Biochemist: The target is a bacterial protein annotated as containing a NifU C-terminal domain, a family associated with iron-sulfur cluster assembly. Where does our 83-residue minibinder sit?

Target: MNARQLQDALRDLLEAVMFARDDADDPANELAEHVEGIRQIATYDDVGTLTRDKGLVIEARDGAEFQLTIVQSRPAACSPACDASVGGEEDSR

Starting binder: SSSSSGEFEIEVKIKIKNSKDPKLVKLITAATIVAAKAAALGLSLEEQIRELKKIVENGIDDDDVDIERDGNNITIRIRVPSG

Predicted starting complex, target first:
Amino acid sequence: MNARQLQDALRDLLEAVMFARDDADDPANELAEHVEGIRQIATYDDVGTLTRDKGLVIEARDGAEFQLTIVQSRPAACSPACDASVGGEEDSR
Amino acid sequence: SSSSSGEFEIEVKIKIKNSKDPKLVKLITAATIVAAKAAALGLSLEEQIRELKKIVENGIDDDDVDIERDGNNITIRIRVPSG
């Protein structure tokens, strides 16, 4: 399992609940009230951001915004050297 | 790297802007947990909806999930077995 899988699964789950609002026979219909405030869900890939992370931007109808950034790590989390891996791309020196 | 080498942790950071809807925040948090488990375990959408309902009704009851909220920042850590 990786961050892209979670990104896609989360998007699909939230959309399924949102679409259930219009279908009273849908098992997810009772959850639709909780997502009533959501207007749109987009992945970071959909918006074309330059971020290396996977994630979602959830836009609420009242103007609120939720930015979910998904980071996959291991229990023995990387030391500060993992942070330096971001710096390794600066070969523009 | 000693006790459970087949495990990793997924961290989802949720940054909230201008929302005061606690039902939406709760649903997004629960959906994140369910989606992570679904991706790890291969749950169908129907199974995901069932799990989501359970969390919404009963709250989160999972030793592999850790949730911290600091105002408009929520951090969800989910331990995922690799086998």
């Amino acid at each position: 399992m990786n961050a892209r899988q979670l990104q896609d699964a989360l998007r699909d789950l939230l959309e399924a609940v949102m679409f259930a609002r219009d279908d009273a026979d849908d098992p997810a219909n009772e959850l639709a009230e909780h997502v009533e405030g959501i207007r749109q869900i987009a992945t970071y890939d959909d918006v074309g951001t330059l971020t290396r992370d996977k994630g979602l931007v959830i836009e609420a109808r009242d103007g609120a915004e939720f930015q979910l950034t998904i980071v996959q790590s291991r229990p023995a989390a990387c030391s500060p050297a993992c942070d330096a891996s971001v710096g390794g791309e600066e070969d523009s020196r | 790297s000693s006790s459970s080498s087949g495990e990793f942790e997924i961290e989802v950071k949720i940054k909230i802007k201008n929302s005061k809807d606690p039902k939406l925040v709760k649903l997004i948090t629960a959906a994140t947990i369910v989606a992570a488990k679904a991706a790890a375990l291969g749950l169908s959408l129907e199974e995901q909806i069932r799990e989501l309902k359970k969390i919404v009704e009963n709250g989160i009851d999972d030793d592999d999930v850790d949730i911290e909220r600091d105002g408009n920042n929520i951090t969800i850590r989910i331990r995922v077995p690799s086998g």

Structural biologist: Its first strand pairs with the target strand running from Glu65 to Val71, and its helices cover a hydrophobic surface between that strand and the target's helices. The structures and outcomes we discuss are all computed, with each design judged at its predicted interface rather than measured.

Biochemist: Take the binder replacements S3L, S5P and L27F. Neither serine has a steady contact, while Leu27, on the first helix, rests against target His34 and Val35.

Structural biologist: The modelled interface improves, and this becomes the working design. Phe27 keeps those partners and adds target Leu14 and Leu31, so its ring probably fills the hydrophobic space better. Leu3 also reaches target Pro75 and Pro5 grazes Ala77, so the credit may be shared.

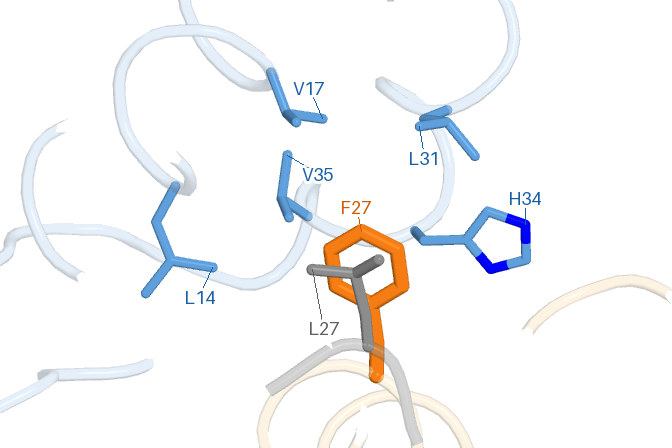
L27F beside target Leu14, Val17, Leu31, His34 and Val35, with the old side chain gray, the new one orange and target residues blue. Dashes in these pictures mark polar contacts in a single prediction; only those that persist from model to model count as bonds in the text.

Biochemist: What about F8Y, I16L and K20R? Phe8 lies against target Met1 and Gln72, Ile16 meets Phe66, and Lys20 brushes Asp62.

Structural biologist: The score is essentially unchanged, so the working design stays. Tyr8 shifts to target Pro75, while the other two, both conservative replacements, keep their partners.

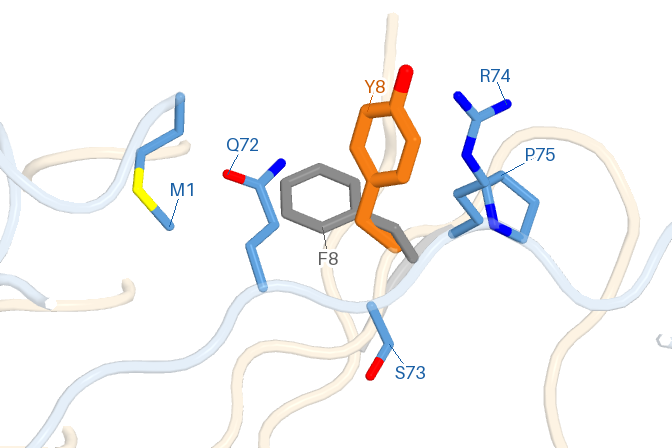
F8Y with target Met1, Gln72, Ser73, Arg74 and Pro75.

Biochemist: And F8M, I10V and K15H? Besides Phe8's contacts, Ile10 touches target Met1, and Lys15 pairs its backbone with target Gln67.

Structural biologist: This variant is superior by the score and becomes the working design. Val10 and His15 preserve those interactions, and Met8 only skims target Met1 and Arg74. The contacts don't explain the gain.

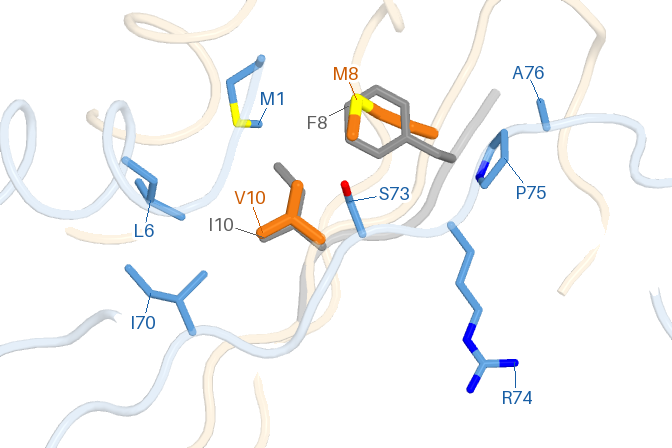
F8M and I10V near target Met1, Leu6, Ile70 and Ser73 through Ala76.

Biochemist: Consider K13H, S19A and I28L. Lys13 pairs with target Thr69, Ser19 grazes Ala64 and Phe66, and Ile28 nestles against Ile58, Phe66 and Leu68.

Structural biologist: Predicted binding holds about level, and nothing is carried forward. His13 keeps the backbone bond, Ala19 settles on target Phe66, and Leu28 trades Leu68 for Leu14, apparently an even hydrophobic exchange.

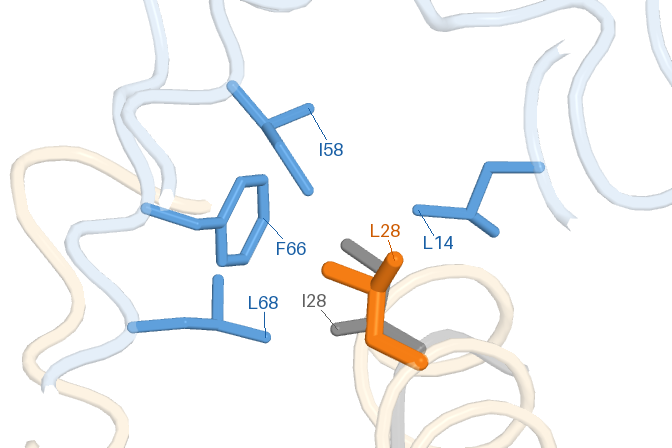
I28L among target Leu14, Ile58, Phe66 and Leu68.

Biochemist: How do K17N, A35Y and A40V fare? Lys17 has a backbone bond and salt bridge to target Glu65, Ala35 sits against Ala9 and Leu10, and Ala40 meets Met1.

Structural biologist: The modelled interface deteriorates sharply. Asn17 replaces the salt bridge with a hydrogen bond, Val40 loses steady contact, and Tyr35 lies on target Leu6 and Leu10. Binder Phe27 loses target Leu14 and Leu31, suggesting that added bulk displaces the helix.

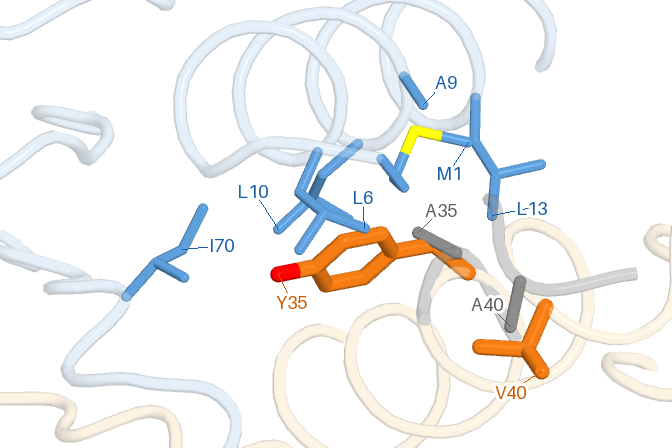
A35Y and A40V with target Met1, Leu6, Ala9, Leu10, Leu13 and Ile70.

Biochemist: Then E7R, E11D and A36V? Glu7 brushes target Arg74, Glu11 both pairs with and leans on Val71, and Ala36 touches Leu6.

Structural biologist: That combination is predicted to weaken binding. Asp11 and Val36 keep their partners, and Arg7 skims target Pro75 and Ala76. Elsewhere, binder Val10 loses target Met1 and binder Ala39 loses Gln5, but the cause is unclear.

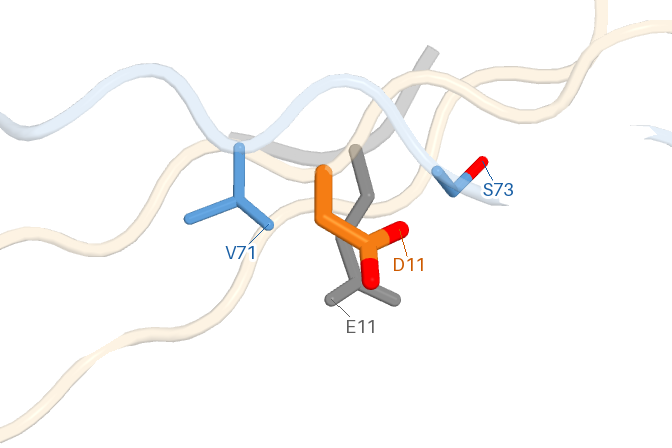
E11D beside target Val71 and Ser73.

Biochemist: Suppose A36V comes with L3I and S19E. Ala36 touches target Leu6, Leu3 now only grazes Arg74, and Ser19 skims Ala64 and Phe66.

Structural biologist: It scores about the same, leaving the working design in place. Val36 stays on target Leu6, and the loop contacts remain faint. The same Met1 and Gln5 contacts vanish, so those losses alone hardly explain the previous result.

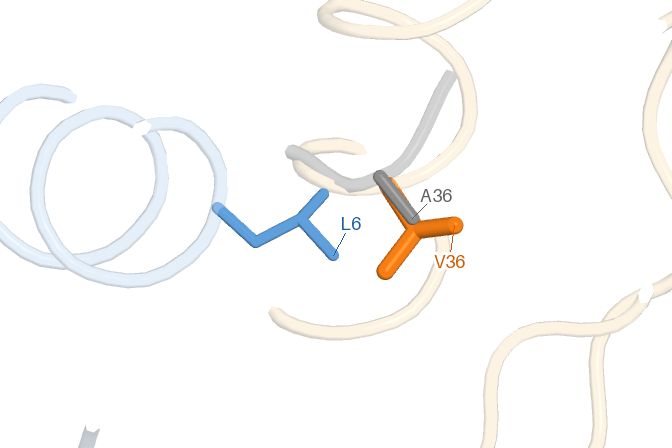
A36V against target Leu6.

Biochemist: What of E9R, F27M and A36Y? Glu9 brushes target Ser73, Ala36 meets Leu6, and Phe27 in this design contacts Leu14, Val17, Leu31, His34 and Val35.

Structural biologist: The variant is inferior by the score. Arg9 gains a backbone bond to target Ser73, but Met27 loses Leu14 and Leu31, and Tyr36 turns from Leu6 to Met1. A flexible chain may fill the ring's space poorly.

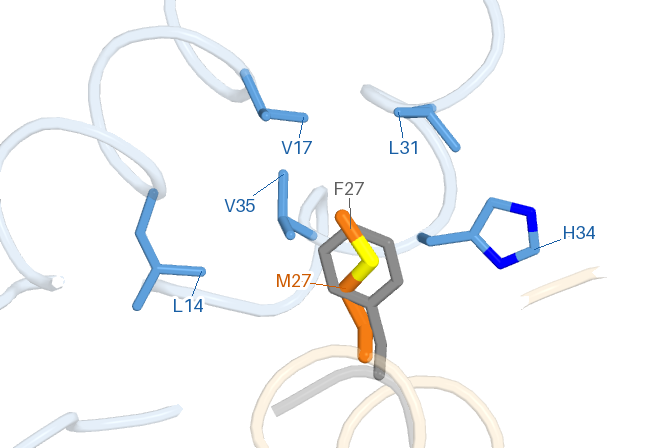
F27M with target Leu14, Val17, Leu31, His34 and Val35.

Biochemist: And M8N, I14H and T32F? Met8 skims target Met1 and Arg74, Ile14 rests on Phe66 and Leu68, and Thr32 lightly touches Leu6, Leu10 and Leu68.

Structural biologist: Here predicted binding weakens greatly. His14 loses target Phe66, Phe32 presses on Leu6 and Leu10, and Asn8 makes only glancing contacts. A polar ring among hydrophobic residues could be costly, as could crowding at position 32.

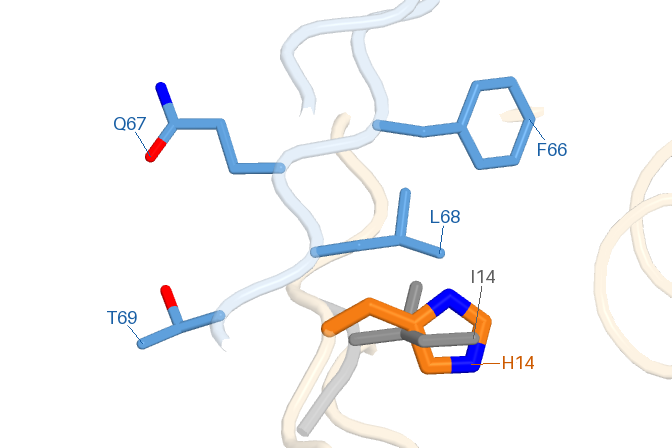
I14H beside target Phe66, Gln67, Leu68 and Thr69.

Biochemist: Take E11D, F27L and L45M. Glu11 lies along target Val71, Phe27 sits between the target's helices, and Leu45 touches target Ala16.

Structural biologist: The modelled interface deteriorates. Met45 adds target Asp12 and Leu13, but Asp11 keeps only its backbone bond, and Leu27 retains just His34 and Val35. The smaller side chains probably leave gaps.

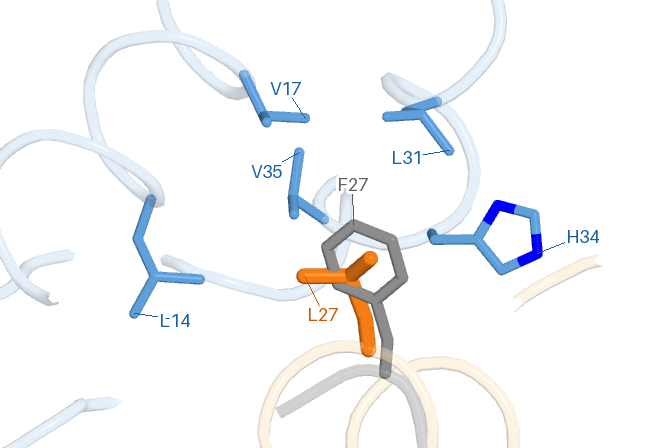
F27L with target Leu14, Val17, Leu31, His34 and Val35.

Biochemist: How about V10M, F27Y and A35Y? Val10 meets target Met1, Phe27 has the same partners as before, and Ala35 faces target Ala9 and Leu10.

Structural biologist: By the score, it is far inferior. Met10 adds target Gln72 and Tyr35 adds Leu6, but Tyr27 loses Val17 and Leu31. Binder Ala31 and Val34 also lose target Leu14 and Leu13, respectively, consistent with a helix wedged away.

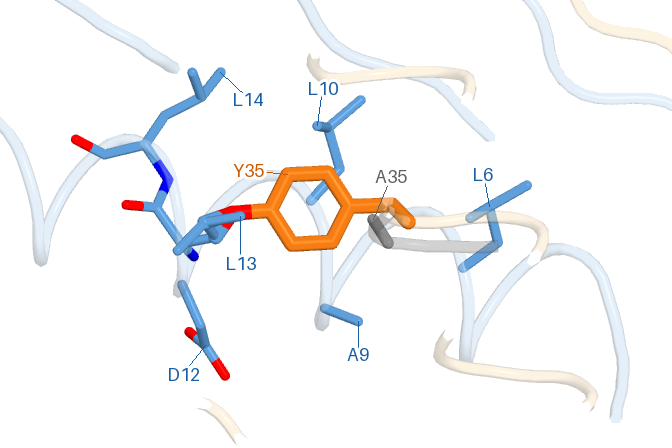
A35Y with target Leu6, Ala9, Leu10, Asp12, Leu13 and Leu14.

Biochemist: And A35Y alongside L3F and L45M? Ala35 starts against target Ala9 and Leu10, Leu3 grazes Arg74, and Leu45 touches Ala16.

Structural biologist: This is predicted to weaken binding severely. Phe3 reaches target Pro75, Met45 adds Asp12 and Leu13, and Tyr35 meets Leu6, Leu10 and Ile70. Binder Phe27 again loses target Leu14 and Leu31. Tyr35 recurs in large losses, making it the likely culprit, though it never appears alone.

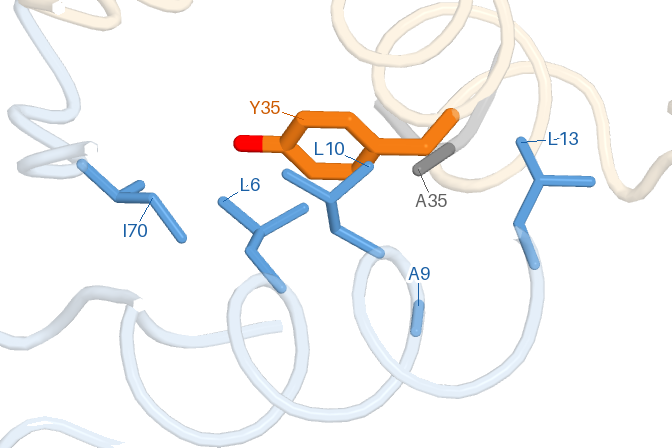
A35Y among target Leu6, Ala9, Leu10, Leu13 and Ile70.

Biochemist: Consider I14G, K17M and F27L. Ile14 covers target Phe66 and Leu68, Lys17 forms its salt bridge with Glu65, and Phe27 lies between the target's helices.

Structural biologist: The result is inferior by the score. Gly14 only brushes target Gln67 and Leu68, Met17 stays paired with Glu65 but lacks the charge, and Leu27 loses Leu14, Val17 and Leu31. Each loss could contribute.

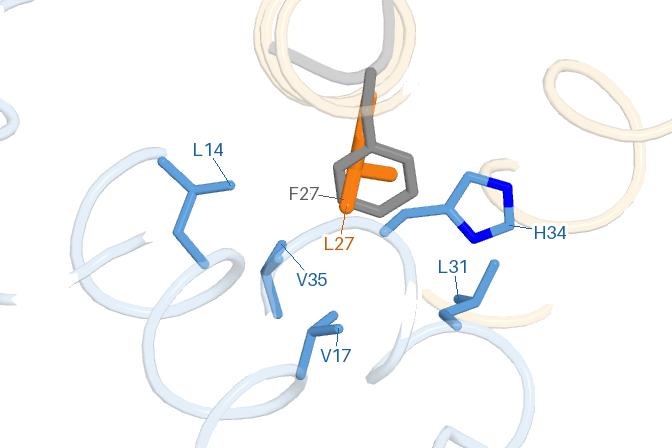
F27L beside target Leu14, Val17, Leu31, His34 and Val35.

Biochemist: What happens with G6Q, V12F and T32L? Gly6 has no steady partner, Val12 rests on target Leu68, and Thr32 skims Leu6, Leu10 and Leu68.

Structural biologist: Predicted binding weakens. Gln6 remains free, Phe12 adds target Ile70, and Leu32 settles against Leu10 and Leu68. Meanwhile binder Ile28 loses target Leu68 and binder Ala36 loses Leu6, so the larger residues may displace their neighbours.

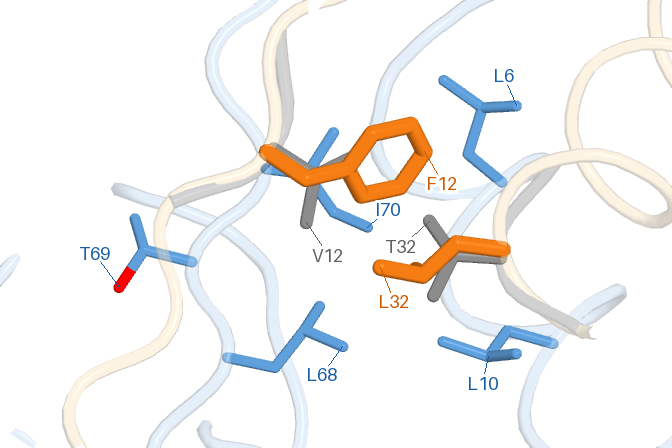
V12F and T32L with target Leu6, Leu10, Leu68, Thr69 and Ile70.

Biochemist: And E9D, I16K and A35Q? Glu9 grazes target Ser73, Ile16 lies on Phe66, and Ala35 meets Ala9 and Leu10.

Structural biologist: The modelled interface deteriorates. Asp9 gains a backbone bond to target Ser73, Lys16 stays on Phe66, and Gln35 adds Leu6. However, binder Val34, Ala36 and Ala39 lose their partners, again suggesting crowding at position 35. A charge beside target Phe66 may also hurt.

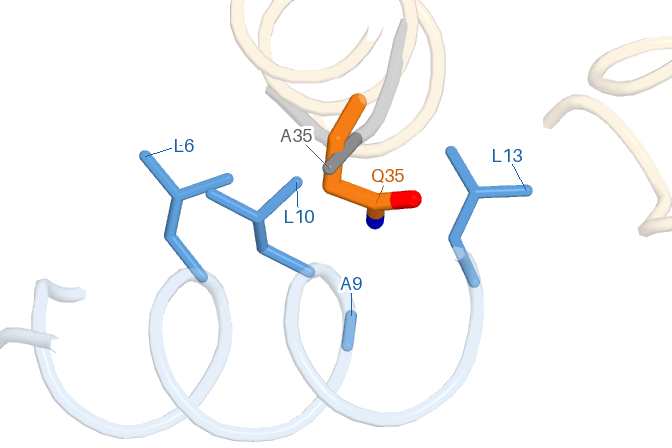
A35Q with target Leu6, Ala9, Leu10 and Leu13.

Biochemist: What about L3G, P5S and F27L? Leu3 brushes target Arg74, Pro5 has no steady contact, and Phe27 touches target Leu14, Val17, Leu31, His34 and Val35.

Structural biologist: This variant is inferior by the score. Gly3 and Ser5 have no steady partners, and Leu27 keeps only target His34 and Val35. Since the loop contributes so little contact, losing the ring is the likeliest explanation.

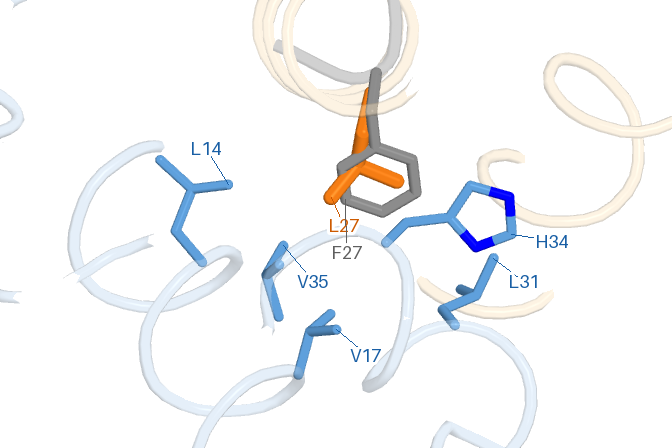
F27L among target Leu14, Val17, Leu31, His34 and Val35.

Biochemist: Which design is best overall?

Structural biologist: The working design carrying S3L, S5P, F8M, I10V, K15H and L27F. It is superior to the start by the score, and its interface is predicted with confidence.

Final binder: SSLSPGEMEVEVKIHIKNSKDPKLVKFITAATIVAAKAAALGLSLEEQIRELKKIVENGIDDDDVDIERDGNNITIRIRVPSG

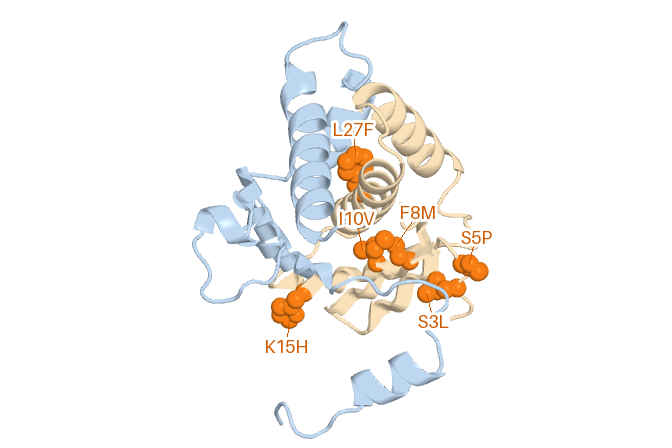
The whole final complex, with the target pale blue, the binder pale orange and side chains that differ from the start as orange spheres.

Biochemist: So what does this target want?

Structural biologist: The predictions favor a binder strand whose positions 11, 13, 15 and 17 pair with target Val71, Thr69, Gln67 and Glu65, retaining Glu11 for packing and Lys17 for its salt bridge. Between them, aliphatic residues at 12, 14 and 16 cover target Phe66 and Leu68.

On the binder's first helix, they favor phenylalanine at 27, an aliphatic residue at 28, and small side chains at 32 and 35, with alanine or valine tolerated at 36. On the second, Ile49 and Leu52 cover target Leu31, and Lys53 forms a salt bridge with target Glu30.

Because replacements come in groups, individual effects remain inferences. Still, the predictions argue against bulk at binder positions 32 and especially 35, polar residues or glycine at 14, and leucine, methionine or tyrosine in place of Phe27.